Student: What surface of the target does this nanobody cover?

Tutor: The target is a bacterial class I SAM-dependent methyltransferase. The nanobody covers a short helix, the proline-rich loop after it, and neighbouring patches. All structures and outcomes here are computed, not measured.

Student: Here are the sequences, numbered sequentially rather than by an antibody scheme.

Target: MEAGIPSAWVTRWAHLVTPGAPVLDVAAGGGRHARWFAARGHAVLAVDRDADALESMSACEGIETLAADIEGAPWPVSADRRFAAVVVTHYLHRPLFAHLIDSVAPGGILIYETFAVGNGTIGKPSNPAFLLEPGELLEAVRGRLRVIAYEDGFVQTPRAAYVQRICAVHEVEAAMDRLTIGNTPPGPPRYDLAG

Starting binder: QVQLQESGGGLVQAGGSLRLSCAKSGRISLLLATGWFRQAPGKEREFVAAIKATSGRTNYADSVKGRFTILRDKGMNTAYLQMNSLEPEDTAVYYCAADAVLGSYDDGSIFWGQGTQVTVSS

Predicted structure:
């Protein structure tokens, strides 16, 4: 049930998102992720080229829709608008990687999951243009986001697929850090992996 | 508008413990960090402890390291300061602070609570 059930990868990392914070759902379709985040009190911007799919969410509180051809037209979201989470599933258009990463607010995360090389041996998508190469999401975020989790392999459920998926954070020095100068250095990060 | 509400202050004997709480309310686009600061009479406000919201990274003032622990709930709505082995020199008004982004276009600002009194008697 792809339209009604959020990805387990997305729900696994949602605990890293500030409650109520804005979320960008890219290629949102019928809004399985937009609806999931909105139900939990987040403000969601759902972007898709399919205006009819977006219209199905028009009555949902907390969801703003934006119908746009993100492959054939300029990126439709303001360059200075940033989100606590950027969510992309079952979608690959490589020219957008920079826009997706730029949309992650300081302290926010990118959650990305889509089909990878190998999937053509078992089903669709099979076109290499829609399949991530080994290590591709790692390279896409290199130098910009810190990788918290990354998987590249095969899953049996909910449907047999070759997938690559990542959760990566936009690490920043917070304003509060400047108020701590001259004291014990900060301890190591403790990103909770048990989502 | 962000509001911070401290609780848990009071009078305690030297060597004792207290746990302070800070509840955050209001609209926040992104929480970056929560911290505790204190101000003793006649002194400037000083840093005590901070925790980054996403990473959970902690930082402590040298004077409290090993005795105080900053904690937070999973929902990021409440932060705690566990204060053990309290000394008379810990007597101060303790302030909760949050480094938070209120709008999608902002970087961040520090918001302060009203403070709660902690008094450590000898």
């Amino acid at each position: 049930m792809e339209a009604g059930i959020p990805s387990a990868w997305v729900t696994r990392w949602a605990h890293l998102v500030t409650p109520g914070a804005p979320v960008l759902d890219v290629a949102a379709g019928g809004g399985r992720h937009a609806r999931w985040f909105a139900a939990r009190g987040h403000a969601v911007l759902a972007v898709d080229r399919d205006a009819d799919a977006l219209e199905s969410m028009s009555a949902c509180e907390g969801i703003e829709t934006l119908a746009a051809d993100i492959e054939g037209a300029p990126w439709p979201v303001s360059a200075d608008r940033r989100f606590a989470a950027v969510v992309v599933t079952h979608y690959l258009h490589r020219p957008l990687f920079a826009h997706l990463i730029d949309s992650v607010a300081p302290g926010g995360i990118l959650i990305y999951e889509t089909f990878a090389v190998g999937n053509g041996t078992i089903g669709k998508p099979s076109n290499p243009a829609f399949l991530l190469e080994p290590g591709e999401l790692l390279e896409a975020v290199r130098g910009r986001l810190r990788v918290i989790a990354y998987e590249d392999g095969f899953v049996q459920t909910p449907r047999a697929a070759y997938v690559q998926r990542i959760c990566a954070v936009h690490e920043v020095e917070a304003a509060m850090d400047r108020l701590t100068i001259g004291n014990t250095p900060p301890g190591p990060p403790r990103y909770d992996l048990a989502g | 508008q962000v509001q911070l509400q401290e609780s848990g202050g009071g009078l305690v004997q030297a060597g004792g413990s207290l746990r302070l709480s800070c509840a955050k309310s209001g609209r926040i686009s992104l929480l970056l960090a929560t911290g505790w600061f204190r101000q003793a009479p006649g002194k400037e406000r000083e840093f005590v402890a901070a925790i980054k919201a996403t990473s959970g990274r902690t930082n402590y003032a040298d004077s409290v390291k090993g005795r105080f622990t900053i904690l937070r709930d999973k929902g990021m709505n409440t932060a705690y300061l566990q204060m053990n082995s309290l000394e008379p020199e810990d007597t101060a008004v303790y302030y909760c602070a949050a480094d938070a982004v209120l709008g999608s276009y902002d970087d961040g600002s520090i918001f302060w609570g009203q403070g709660t009194q902690v008094t450590v008697s000898s």

Every swap is in the binder, and the contact partners are the target's. The first design changes isoleucine 28 to leucine, glycine 35 to tyrosine and asparagine 59 to isoleucine. Ile28 and Gly35 only graze the target; Asn59 hydrogen-bonds to Thr180 and rests on Pro186. True or false: this costs binding.

Tutor: True, a large loss is predicted, with no reliable pose. Isoleucine cannot make that hydrogen bond, and tyrosine may crowd the target's Met176.

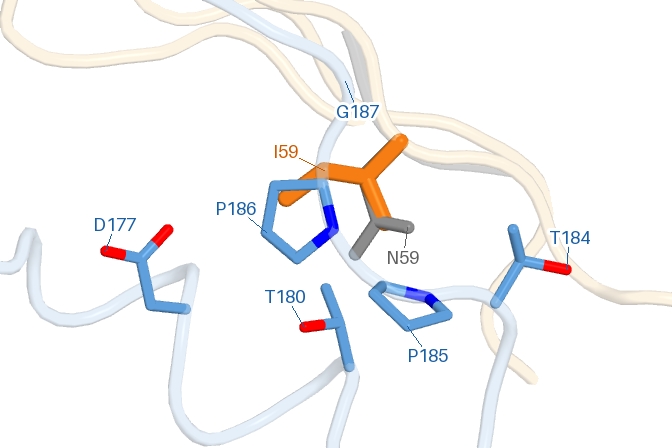
Asparagine 59 to isoleucine, overlaid on the earlier pose near target Thr180 and Pro186, with the old side chain gray, the new orange and the target blue. Each close-up shows one of several predicted models, with close polar atoms joined by dashes; the description keeps to bonds found in a majority of the models.

Student: Suppose we change arginine 57 to valine, alanine 97 to tryptophan and aspartate 107 to tryptophan. Arg57 lies along the target's Pro186 to Pro189, Ala97 brushes Met176, and Asp107 has no steady partner. Is this a poorer binder?

Tutor: Yes, far poorer in the prediction, and its placement is uncertain. Valine is probably too short to cover the prolines, though either tryptophan could contribute.

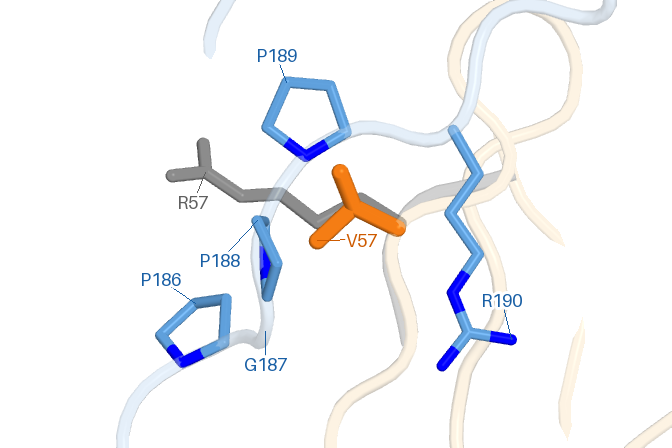
Arginine 57 to valine, overlaid on the earlier pose beside target Pro186 to Arg190.

Student: Should serine 55 to glycine, serine 104 to glycine and tyrosine 105 to serine be avoided? Ser55 meets the target's Pro189 to Tyr191, Ser104 grazes the Arg81 region, and Tyr105 rests against Asp80 and Arg81.

Tutor: Together, yes: predicted binding drops, and no clear pose emerges. Losing the ring and adding flexible glycines may loosen both loops.

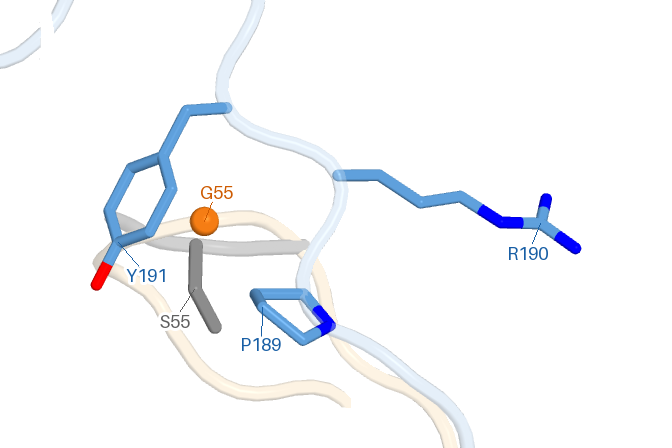
Serine 55 to glycine, overlaid on the earlier pose beside target Pro189, Arg190 and Tyr191.

Student: How do serine 29 to alanine, arginine 57 to lysine and tyrosine 105 to phenylalanine affect the bound state? Ser29 touches the target's Pro22; the others sit as before.

Tutor: It is predicted to be destabilised, with no dependable pose. Lysine keeps the charge but lacks arginine's flat guanidinium group, which may matter, as may the two missing hydroxyls.

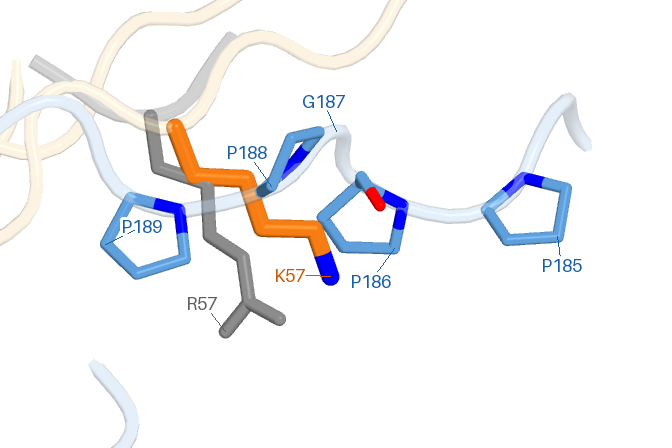
Arginine 57 to lysine, overlaid on the earlier pose along target Pro185 to Pro189.

Student: I'm considering ordering threonine 34 to serine with alanine 50 to leucine. Both old residues just reach the target's Met176. Better or worse?

Tutor: Better, by prediction, so this becomes the running best. Ser34 still only grazes Met176, while Leu50 packs against Met176 and Thr180. The binder's Lys52 gains a hydrogen bond to the target's Val172 backbone. Leucine plausibly fills a hydrophobic gap beside the helix, although neither swap appears alone.

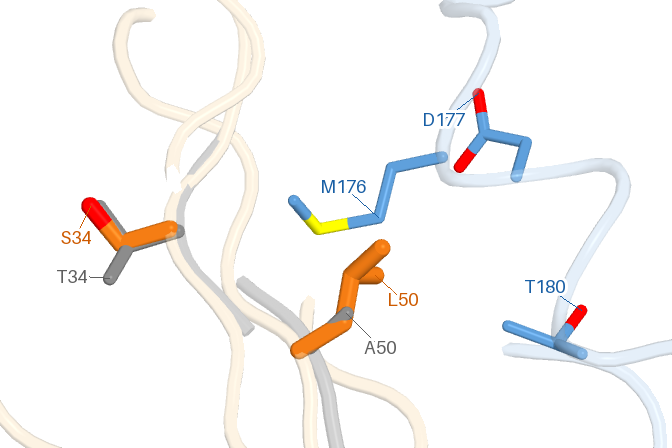
Alanine 50 to leucine and threonine 34 to serine, near target Met176, Asp177 and Thr180.

Student: Where does a design with leucine 31 to isoleucine, alanine 53 to methionine and glycine 56 to serine land? Leu31's backbone bonds to the target's Thr18, Ala53 has no steady contact, and Gly56 brushes Arg190.

Tutor: Below the running best in predicted binding. Ile31 packs on Thr18 without that bond, Met53 finds no partner, and Ser56 still brushes Arg190. The binder's Lys52 loses its Val172 bond, suggesting the loops shift.

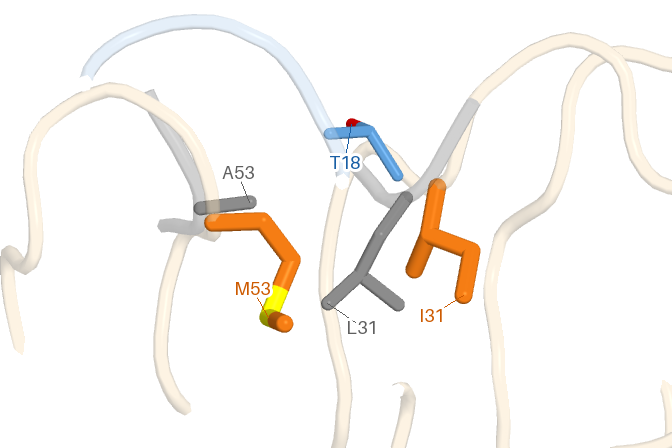
Leucine 31 to isoleucine and alanine 53 to methionine, with target Thr18.

Student: True or false: leucine 50 to alanine with arginine 57 to serine costs binding. They cover the target's helix and prolines, respectively.

Tutor: True, the predicted loss is large and the pose unresolved. Shortening both probably strips packing from two sites at once.

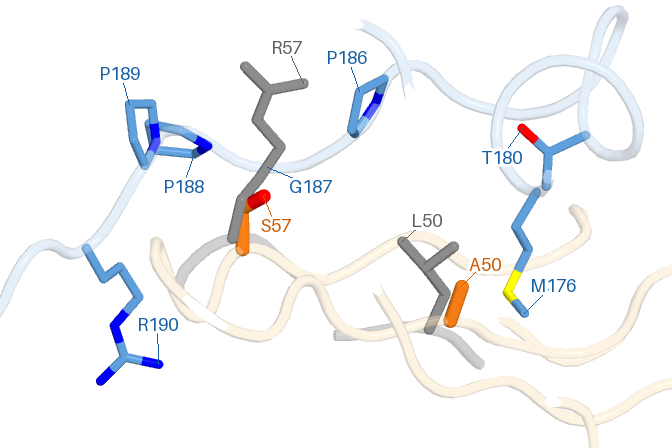
Arginine 57 to serine and leucine 50 to alanine, with target Met176, Thr180 and Pro186 to Arg190.

Student: Suppose we combine leucine 32 to serine, arginine 57 to serine and isoleucine 110 to valine. Leu32 contacts the target's Ala174, Arg57 the prolines, and Ile110 Ala175, Met176 and Leu179. Poorer?

Tutor: Yes, much poorer as modelled, without a trustworthy pose. All three side chains shrink, likely burying less nonpolar surface.

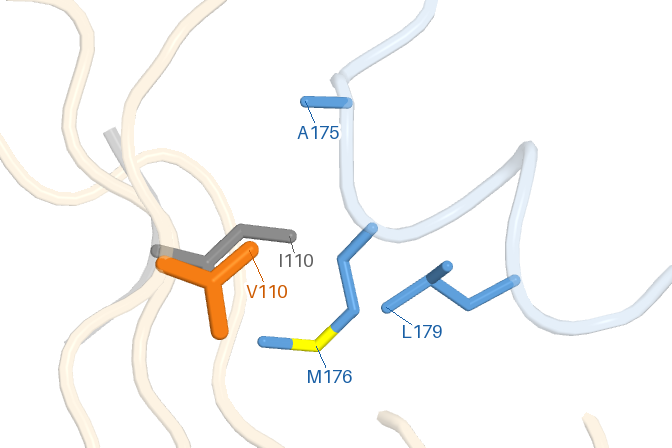
Isoleucine 110 to valine, overlaid on the earlier pose near target Ala175, Met176 and Leu179.

Student: Should serine 55 to tryptophan with asparagine 59 to serine be avoided? Ser55 shares backbone hydrogen bonds with the target's Arg190 and Tyr191; Asn59 bonds to Thr180.

Tutor: Yes, predicted binding falls sharply, and no pose is convincing. Tryptophan may be too bulky where the backbones meet, and serine may not reach Thr180.

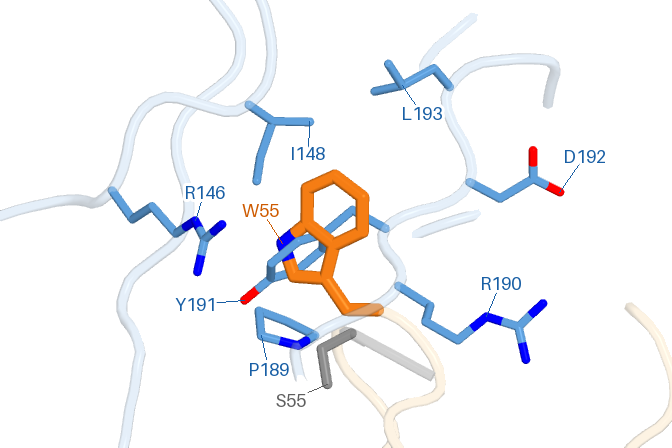
Serine 55 to tryptophan, overlaid on the earlier pose near target Arg146, Ile148 and Pro189 to Leu193.

Student: What do aspartate 99 to arginine and serine 104 to leucine do to the bound state? Asp99 hydrogen-bonds to the target's backbone at Ala175 and Met176; Ser104 skims Asp80 to Arg82.

Tutor: They are predicted to destabilise it greatly, leaving the pose uncertain. Aspartate suits the exposed backbone NH groups at a helix's start, and arginine probably cannot replace it.

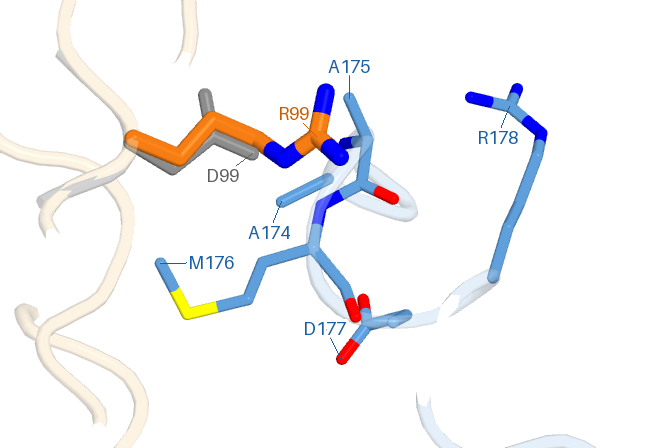
Aspartate 99 to arginine, overlaid on the earlier pose beside target Ala174 to Arg178.

Student: Would ordering leucine 50 to valine, threonine 54 to glycine and threonine 58 to valine get me better or worse binding? Leu50 sits on the target's helix. Thr54 touches Leu16 and Tyr191 and bonds to Gly107's backbone, while Thr58 pairs backbones with Gly187.

Tutor: Far worse, by prediction, with no credible pose. Glycine removes Thr54's packing and hydroxyl together, and Val50 may fall short of the helix.

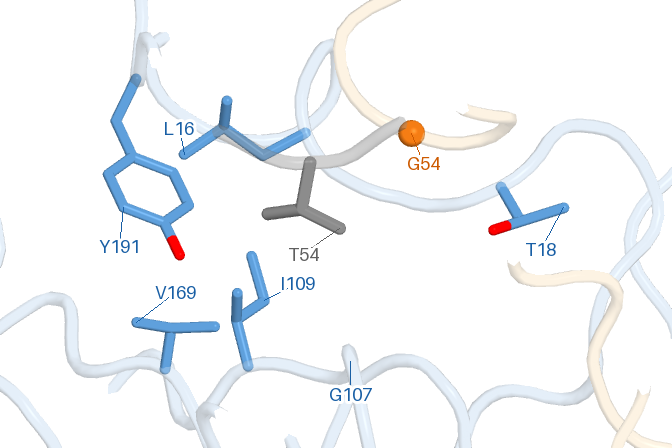
Threonine 54 to glycine, near target Leu16, Gly107 and Tyr191.

Student: Where do leucine 30 to isoleucine, glycine 56 to serine and valine 101 to leucine land? Leu30 contacts the target's Ala84, Pro106 and Gly107, Gly56 brushes Arg190, and Val101 has no steady partner.

Tutor: Above the running best in predicted binding, so this design replaces it. Ile30 packs against Ala84 and Ala105, Leu101 grazes Pro106, and Ser56 still brushes Arg190. The binder's Ser55 loses its backbone bond to Tyr191. These contacts don't clearly explain the gain, and Ser56 also appears in a losing design.

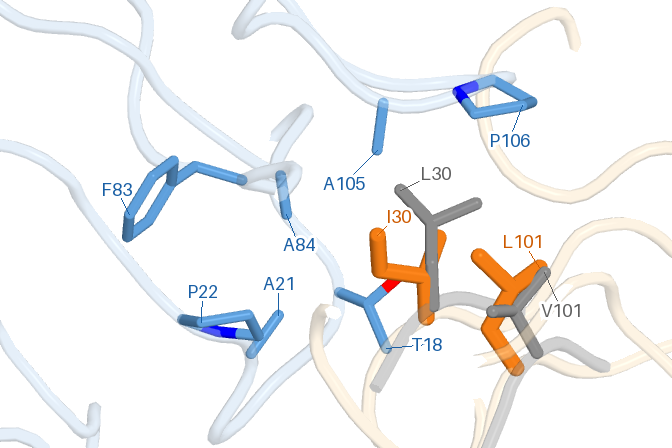
Leucine 30 to isoleucine and valine 101 to leucine, near target Ala84, Ala105 and Pro106.

Student: True or false: serine 55 to glycine with arginine 57 to serine costs binding. Ser55 rests on the target's Pro189 and Tyr191; Arg57 covers the prolines and now forms a salt bridge with Asp177.

Tutor: True, a large loss is predicted. Gly55 keeps its backbone bond to Arg190 but loses the packing. Ser57 merely skims the loop and makes no salt bridge. Backbone pairing alone seems insufficient.

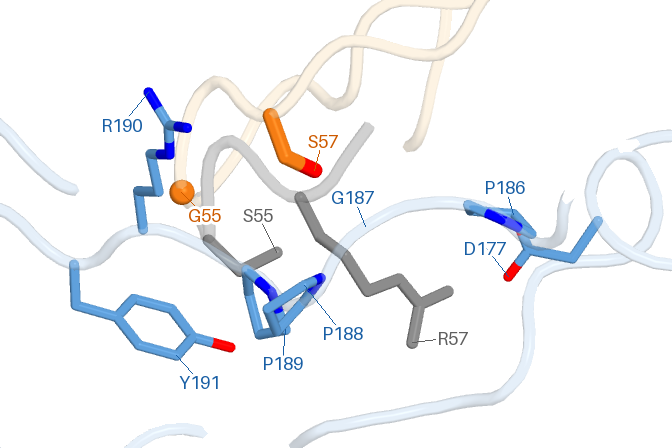
Arginine 57 to serine and serine 55 to glycine, with target Asp177 and Pro186 to Tyr191.

Student: Suppose we change alanine 97 to valine and isoleucine 110 to threonine. Ala97 grazes the target's Met176; Ile110 packs against Ala175 and Met176. Poorer?

Tutor: Yes, far poorer as computed. Val97 gains packing on Met176, but Thr110 only brushes Ala175, and the binder's Trp112 loses Leu179. A smaller, polar residue probably suits this hydrophobic face badly.

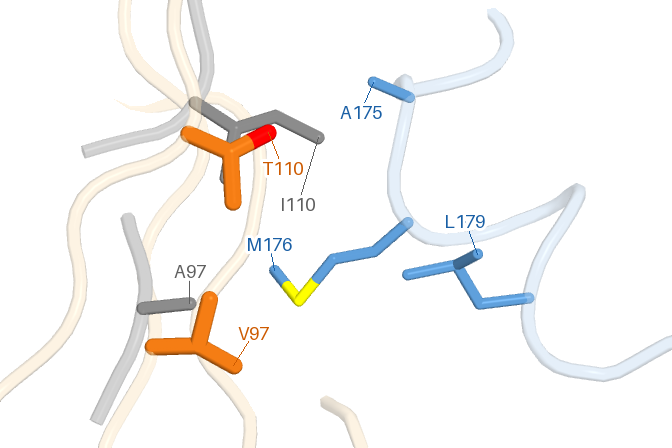
Isoleucine 110 to threonine and alanine 97 to valine, with target Ala175, Met176 and Leu179.

Student: Should alanine 53 to methionine, threonine 54 to asparagine and aspartate 106 to arginine be avoided? Only Thr54 has steady partners: the target's Leu16, Gly107 and Tyr191.

Tutor: As a set, yes; predicted binding drops steeply. Asn54 keeps the Gly107 bond but loses the packing, Met53 still finds nothing, and Arg106 sits near the target's Arg82. Lost packing and charge repulsion may both contribute.

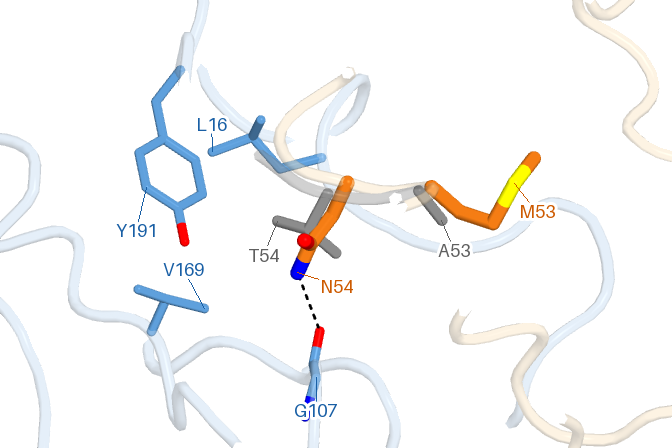
Threonine 54 to asparagine and alanine 53 to methionine, near target Leu16, Gly107 and Tyr191.

Student: Which design is best overall?

Tutor: The one carrying leucine 30 to isoleucine, threonine 34 to serine, alanine 50 to leucine, glycine 56 to serine and valine 101 to leucine. It is predicted to bind far better than the start, with moderate confidence in its interface.

Its sequence: QVQLQESGGGLVQAGGSLRLSCAKSGRISILLASGWFRQAPGKEREFVALIKATSSRTNYADSVKGRFTILRDKGMNTAYLQMNSLEPEDTAVYYCAADALLGSYDDGSIFWGQGTQVTVSS

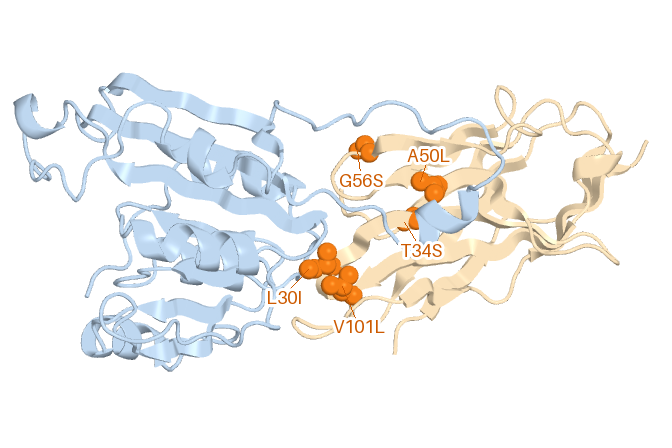
The final complex, target pale blue and binder pale orange, with side chains that differ from the start as orange spheres.

Student: So what does this target want?

Tutor: The predictions favor hydrophobic cover for the target's helix around Met176 and Leu179, from the binder's Phe37, Leu50, Ile110 and Trp112. They favor binder Asp99 at that helix's start, and Lys52 and Arg57 beside the target's Asp177. Along the target's proline-rich loop, they favor Arg57's long side chain, a small serine at binder position 55, and Thr54 for both packing and hydrogen bonding.

They disfavor shrinking these side chains, adding bulk at 55, or placing positive charge at binder positions 99 or 106. Because the swaps always come in groups, each single-position preference remains an inference.